# Binding a RelE/StbE family toxin

The binder covers two helices and a neighbouring stretch of β-sheet on its target, a RelE/StbE family addiction module toxin from the Patescibacteria group. The starting design is a 66-residue minibinder that meets this surface mainly through its N-terminal loop and first two helices.

Target: MIEVKFTRSFKKRSLKLSRRNQQLQKNLAKQLTLFEQDPFHPSLKTHYLEGKRTHQLSIWIQNNLRALCVKRDDYYIFFDLINHDQYYH

Starting binder: FSPSEIYSSADFWPEFILQIAESLTDKKEELRKKMRAKAERYREKVKGDPEKEELIERALKILKEN

Modelled complex:
Amino acid sequence: MIEVKFTRSFKKRSLKLSRRNQQLQKNLAKQLTLFEQDPFHPSLKTHYLEGKRTHQLSIWIQNNLRALCVKRDDYYIFFDLINHDQYYH
Amino acid sequence: FSPSEIYSSADFWPEFILQIAESLTDKKEELRKKMRAKAERYREKVKGDPEKEELIERALKILKEN
């Protein structure tokens, strides 16, 4: 199991967006659980971002929604949950 | 990131699991089973924290109902 941590803002956004949205609840729970087992599992579409977001990893959740994390020595920190068209605003 | 901004998985999952449990319908049996298993795992991880223990126990009560 890979150690994962979450920013306060990621937790708040996750709970807010998934409230009364069972499909998002299912997909977010599934993808975060899979990440703990294998961060680069093909179903996650994990890849590093470029430009201003160098060192950030993108994890596919559903549709255009992505979870963003950064890697530290022994763990990952999820810090945002956004649509991919918003990466560089 | 400051230390107060970073939560462990034990700070995240109990509340998220409870939210899912409160939203589940009978049609989501697979999700119910997965969330029950995850709640059982976090029950041990949150021992000693009454607030997190309560979240997990509330979630398990819902997830074990027929």
């Amino acid at each position: 199991m890979i150690e994962v941590k979450f920013t306060r803002s990621f937790k708040k956004r996750s709970l807010k967006l998934s409230r009364r949205n069972q499909q998002l609840q299912k997909n977010l729970a599934k993808q975060l659980t899979l990440f703990e087992q294998d961060p680069f599992h093909p179903s996650l579409k994990t890849h590093y971002l470029e430009g201003k977001r160098t060192h950030q990893l993108s994890i596919w959740i559903q549709n255009n929604l992505r979870a963003l994390c950064v890697k530290r020595d022994d763990y990952y920190i999820f810090f945002d949950l956004i649509n991919h068209d918003q990466y560089y605003h | 990131f400051s230390p107060s901004e970073i939560y462990s998985s034990a700070d995240f999952w109990p509340e998220f699991i409870l939210q899912i449990a409160e939203s589940l319908t009978d049609k989501k049996e697979e999700l119910r089973k997965k969330m029950r298993a995850k709640a059982e795992r976090y029950r041990e991880k949150v021992k000693g924290d009454p607030e997190k223990e309560e979240l997990i126990e509330r979630a398990l009560k819902i997830l074990k109902e027929n």

All structures and binding effects here are computed, and only experiments could confirm them. Each variant edits the incumbent, the best design so far, and its edits carry forward only if it takes over. Target residues are marked "target"; all others belong to the binder.

## The N-terminal loop and both helices

Q: Is the predicted effect of F1->M with P3->D beneficial, detrimental or neutral?

A: Detrimental. In the loop, F1 rests against target strand residues T7, I77 and F79, while methionine keeps only the last. D3 merely grazes target T7. Reduced packing may contribute, but neither edit is tested alone.

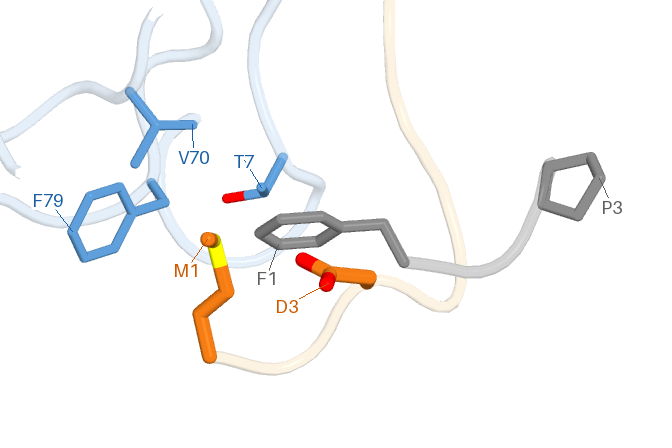
F1->M and P3->D near target T7, V70 and F79, with the old binder laid onto the new pose (old side chains gray, new orange, target blue). Each close-up shows one of several predicted models, with close polar atoms joined by dashes; the description keeps to bonds found in a majority of the models.

Q: Can the S23->Q, K38->L, Y42->K variant out-bind the incumbent in the prediction?

A: No, it falls far short. Q23 retains the first helix's hydrogen bonds to target Q22 and Q25. On the second helix, L38 gives up lysine's hydrogen bond to target T33 and salt bridge to target E36. K42 forms its own bridge there, apparently without compensating.

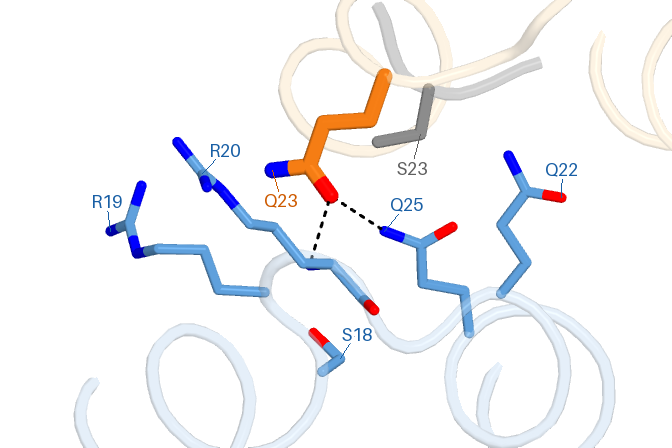
S23->Q near target R20, Q22 and Q25.

Q: Is the I6->L, F12->Q, Y42->F variant expected to bind worse?

A: Yes, much worse, and it cannot be placed reliably. Loop residue I6 touches target K5 and T7, and Y42 hardly reaches the target. F12, on the first helix, nestles among target F6, F10, K11, S14 and L32, a largely hydrophobic site that probably suits polar glutamine poorly.

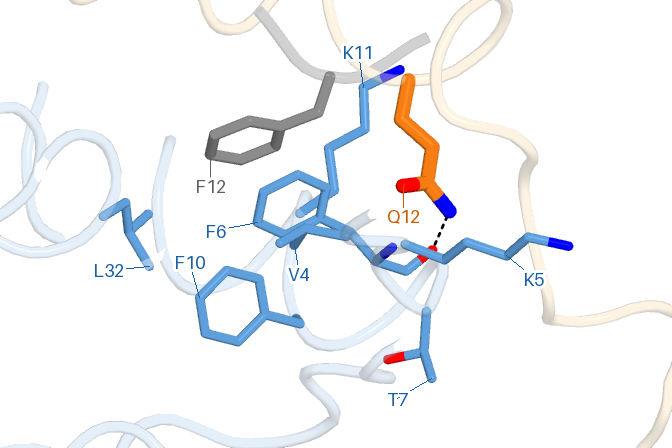
F12->Q near target F6, F10, K11 and L32.

## Around target Q25 and A29

Q: Does combining I20->F, L24->N and M35->L improve predicted binding?

A: Yes, and this variant becomes the incumbent. In the loop between the helices, L24 only brushes target Q22, whereas asparagine hydrogen-bonds to target Q22 and Q25. F20 and L35 keep their predecessors' partners, target Q25 and A29 respectively. An amide plausibly suits this polar patch, though the credit cannot be divided among the edits.

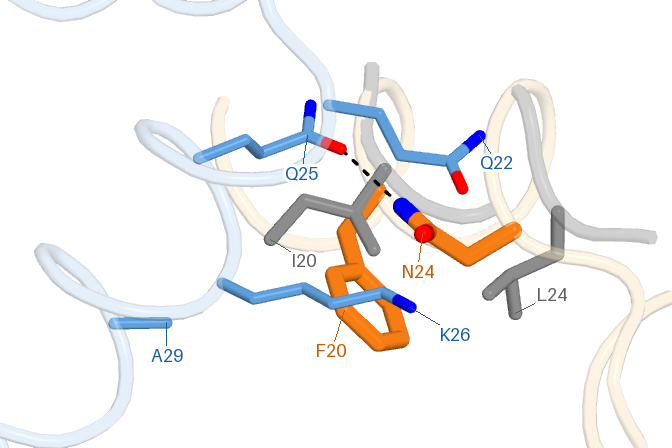
I20->F and L24->N near target Q22, Q25, K26 and A29.

Q: Would F20->Q with L31->I help or hurt the modelled interaction?

A: Hurt. Q20 still lies against target Q25, but I31 loses leucine's contacts with target K26, A29 and K30, and L35 leaves target A29. Isoleucine branches closer to the backbone, which may unsettle the second helix's fit.

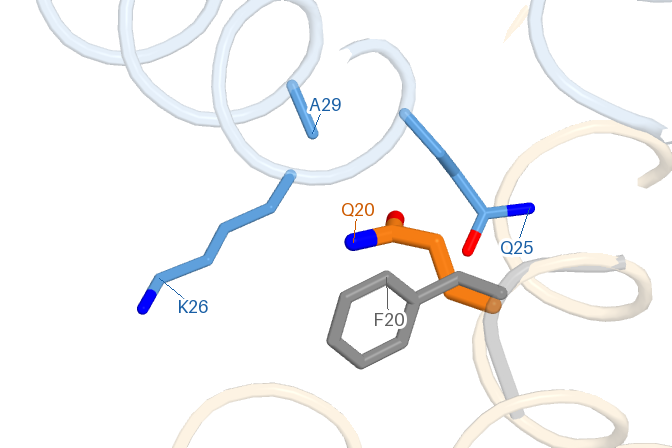
F20->Q near target Q25, K26 and A29.

Q: Which label fits the prediction for F20->I with K38->L: beneficial, detrimental or neutral?

A: Detrimental. I20 still meets target Q25, and L38 target T33. However, target E36 loses both its salt bridge to K38 and its hydrogen bond to W13. Depriving this carboxylate of partners is a plausible cost.

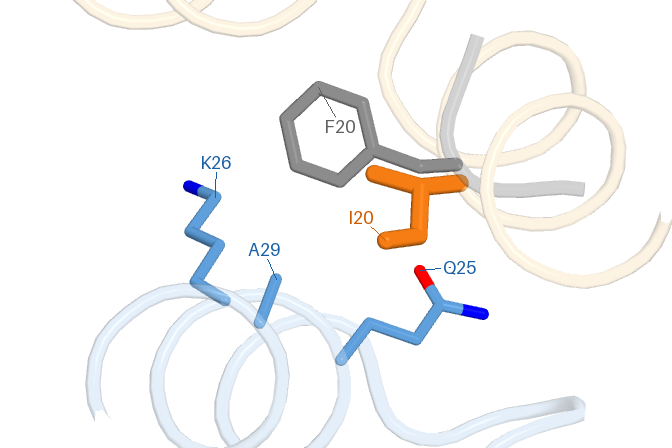
F20->I near target Q25, K26 and A29.

## The target's strands and nearby helix

Q: Is the E5->D, I6->Y, R41->W variant predicted to out-bind the incumbent?

A: No, it falls short. D5 loses the backbone hydrogen bond to target R8, and bulky Y6 loses isoleucine's packing against target K5 and I77. Position 41, on the second helix, makes little contact before or after, so the loop is the likelier cause.

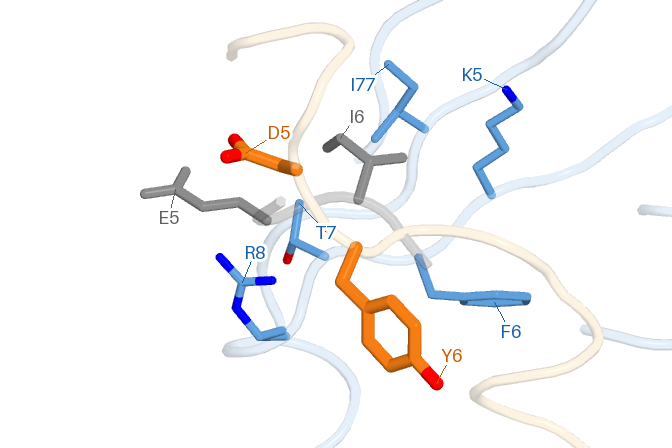
I6->Y and E5->D near target K5, T7, R8 and I77.

Q: Should we expect the F1->M, Y7->Q variant to bind worse?

A: No, better, and it becomes the incumbent. M1 keeps target I77 and F79 but drops target T7 and V70. Q7 preserves the backbone hydrogen bond to target F6 and contact with target R8, while leaving target K11. Although Q19 regains target L15, the contacts do not readily explain the gain. F1->M also appears in an earlier loser, so its own effect is unresolved.

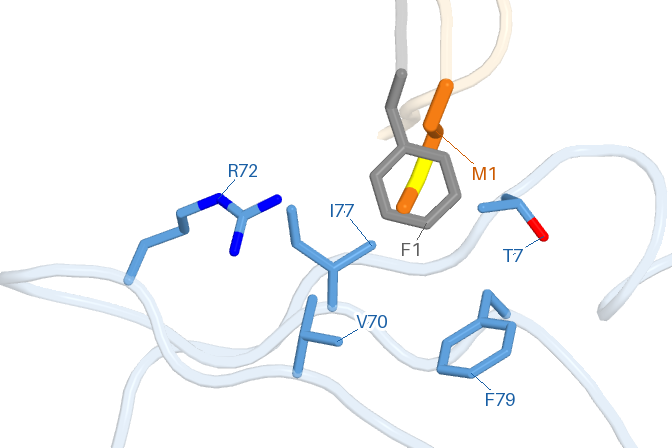
F1->M near target T7, V70, I77 and F79.

Q: Do Q7->L, D11->Y and K38->H improve computed binding?

A: No, they make it much worse, leaving no dependable pose. In the incumbent, the backbones of Q7 and D11 hydrogen-bond to target F6 and K11 respectively, and K38 pairs with target E36. Shorter, mostly uncharged histidine probably replaces lysine poorly, but any of the edits could matter.

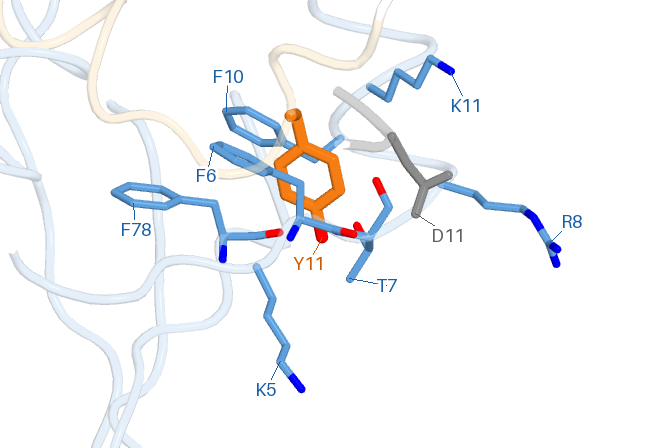
D11->Y near target F6, R8 and K11, with the variant laid onto the earlier design's pose.

Q: Would D11->E with E29->Q help or hurt the predicted interaction?

A: Neither, really, so the incumbent stays. E11, early in the first helix, keeps both the charge and the backbone hydrogen bond to target K11. Loop residue Q29 loses glutamate's salt bridge to target K26, suggesting that this bridge is dispensable or offset by new packing elsewhere.

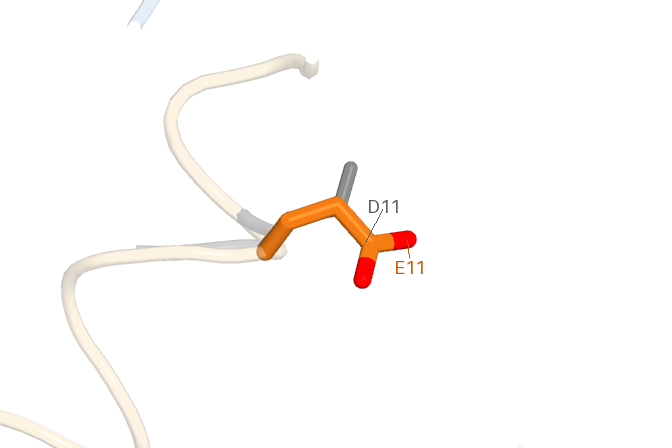
D11->E, with no target residue close enough to draw.

## The first helix and its flanks

Q: Are F12->Q, W13->R and Q19->S together predicted to be beneficial, detrimental or neutral?

A: Strongly detrimental, with no trustworthy placement. The edits remove the F12 ring from its hydrophobic site, the W13 ring from target L32 and E36, and the Q19 amide from beside target L15 and Q25. Losing both aromatics probably strips away central packing.

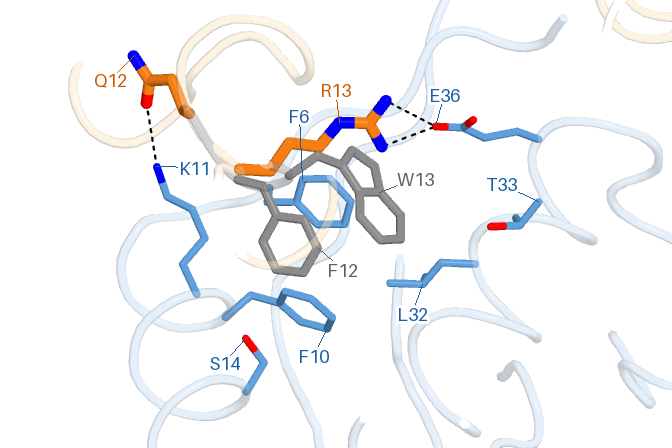
F12->Q and W13->R near target F6, F10, L32 and E36.

Q: Can the Q7->D, S9->A, Q19->M variant out-bind the incumbent, as modelled?

A: No, it falls far short, and its pose is uncertain. In the incumbent, Q7 pairs with the backbone of target F6, while S9 only skims that strand. Q19 hydrogen-bonds to target Q25 and the backbone of target L15, a role methionine is unlikely to fill.

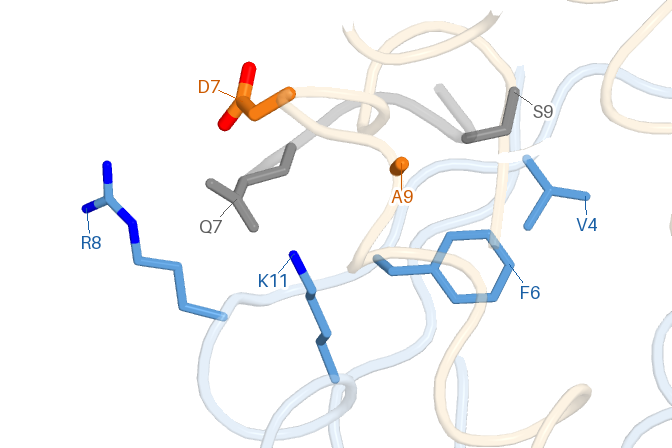
Q7->D and S9->A near target V4, F6 and R8, with the variant laid onto the earlier design's pose.

Q: Is the Q19->M, N24->D, E29->S variant predicted to bind worse?

A: Yes, far worse, and no reliable complex emerges. Q19 and N24 both hydrogen-bond to target Q25, and neither replacement side chain is a donor. That may matter more than E29's bridge to target K26, which an earlier variant loses without net harm.

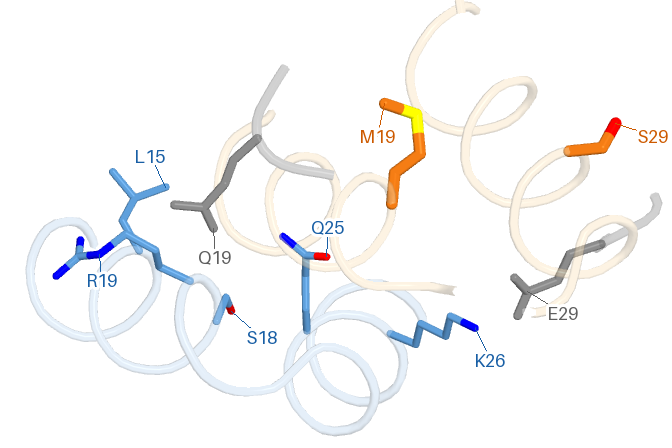
Q19->M and E29->S near target L15, Q25 and K26, with the variant laid onto the earlier design's pose.

Q: Does combining I6->K, S23->D and L35->F improve predicted binding?

A: No, it makes it much worse. K6 abandons target K5 and I77, and the backbone hydrogen bonds of E5, Q7 and D11 disappear. D23 trades target Q22 for target R20 and Q25, while F35 stays on target A29. The loosened loop seems the likeliest explanation.

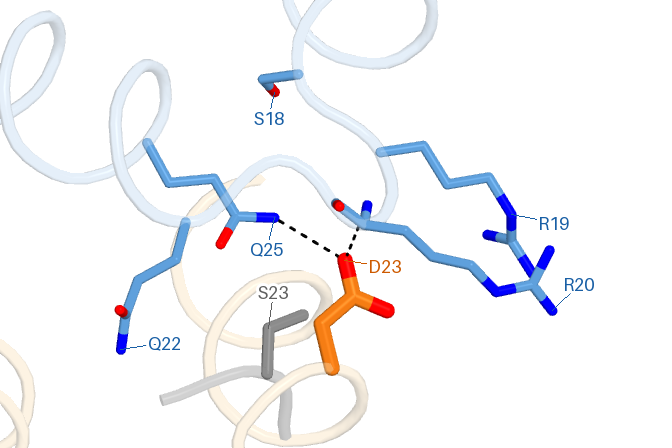
S23->D near target R20, Q22 and Q25.

Q: Would I6->T with F12->L help or hurt the computed interaction?

A: Hurt, badly, leaving the binder's position unresolved. Threonine offers less nonpolar surface where I6 meets target K5 and I77. Leucine is hydrophobic but lacks the ring that F12 sets against target F6 and F10. Shape may therefore matter too, though the edits cannot be separated.

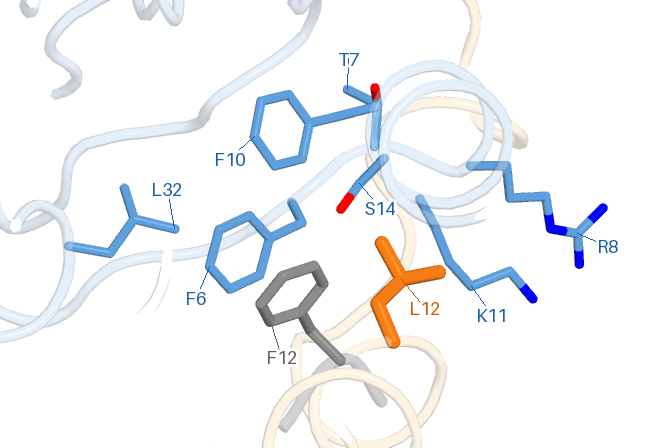
F12->L near target F6, F10, S14 and L32.

Q: Is the expected effect of F16->I with L35->Y beneficial, detrimental or neutral?

A: Strongly detrimental. F16 spans both target helices, touching target L15, Q25, L28 and A29, while isoleucine reaches only target L15. F20 also loses target Q25. Y35 still meets target A29, so the missing ring at position 16 is the likelier cause, although tyrosine's bulk may contribute.

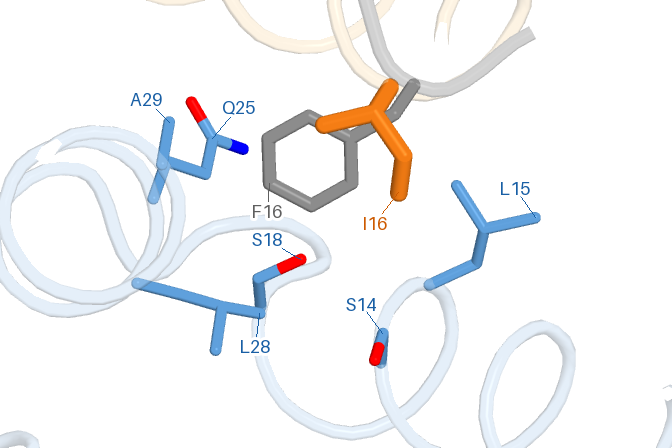
F16->I near target L15, Q25, L28 and A29.

## The whole interface

The best design carries F1->M, Y7->Q, I20->F, L24->N and M35->L. It is predicted to bind better than the start, with a confidently modelled interface.

Final binder: MSPSEIQSSADFWPEFILQFAESNTDKKEELRKKLRAKAERYREKVKGDPEKEELIERALKILKEN

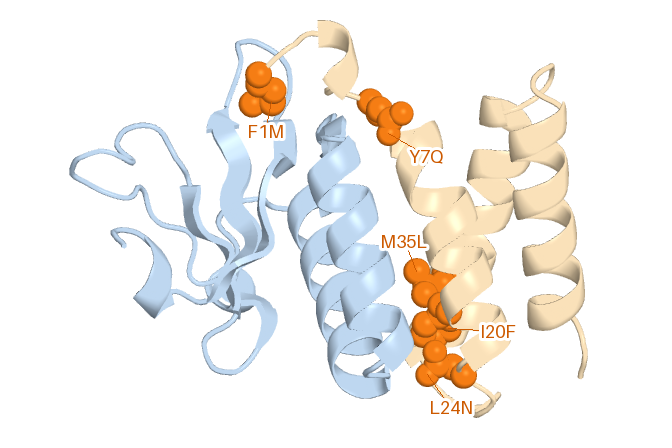
The final complex, with the target pale blue, the binder pale orange and side chains that differ from the start as orange spheres.

Every variant combines edits, so lessons about single positions remain inferences. The predictions favor an aromatic centre of F12, W13 and F16, bordered by F20 and by amides at 19 and 24 that hydrogen-bond to target Q25. They favor isoleucine at 6, in a loop whose backbone pairs with target F6 and R8, and methionine at 1 together with glutamine at 7. On the second helix, they favor leucines at 31 and 35 against target A29, and lysine at 38 opposite target E36.

They disfavor combinations that shrink the central aromatics or make them polar, remove the Q19 amide or the K38 charge, or pull the loop away from the target's strand.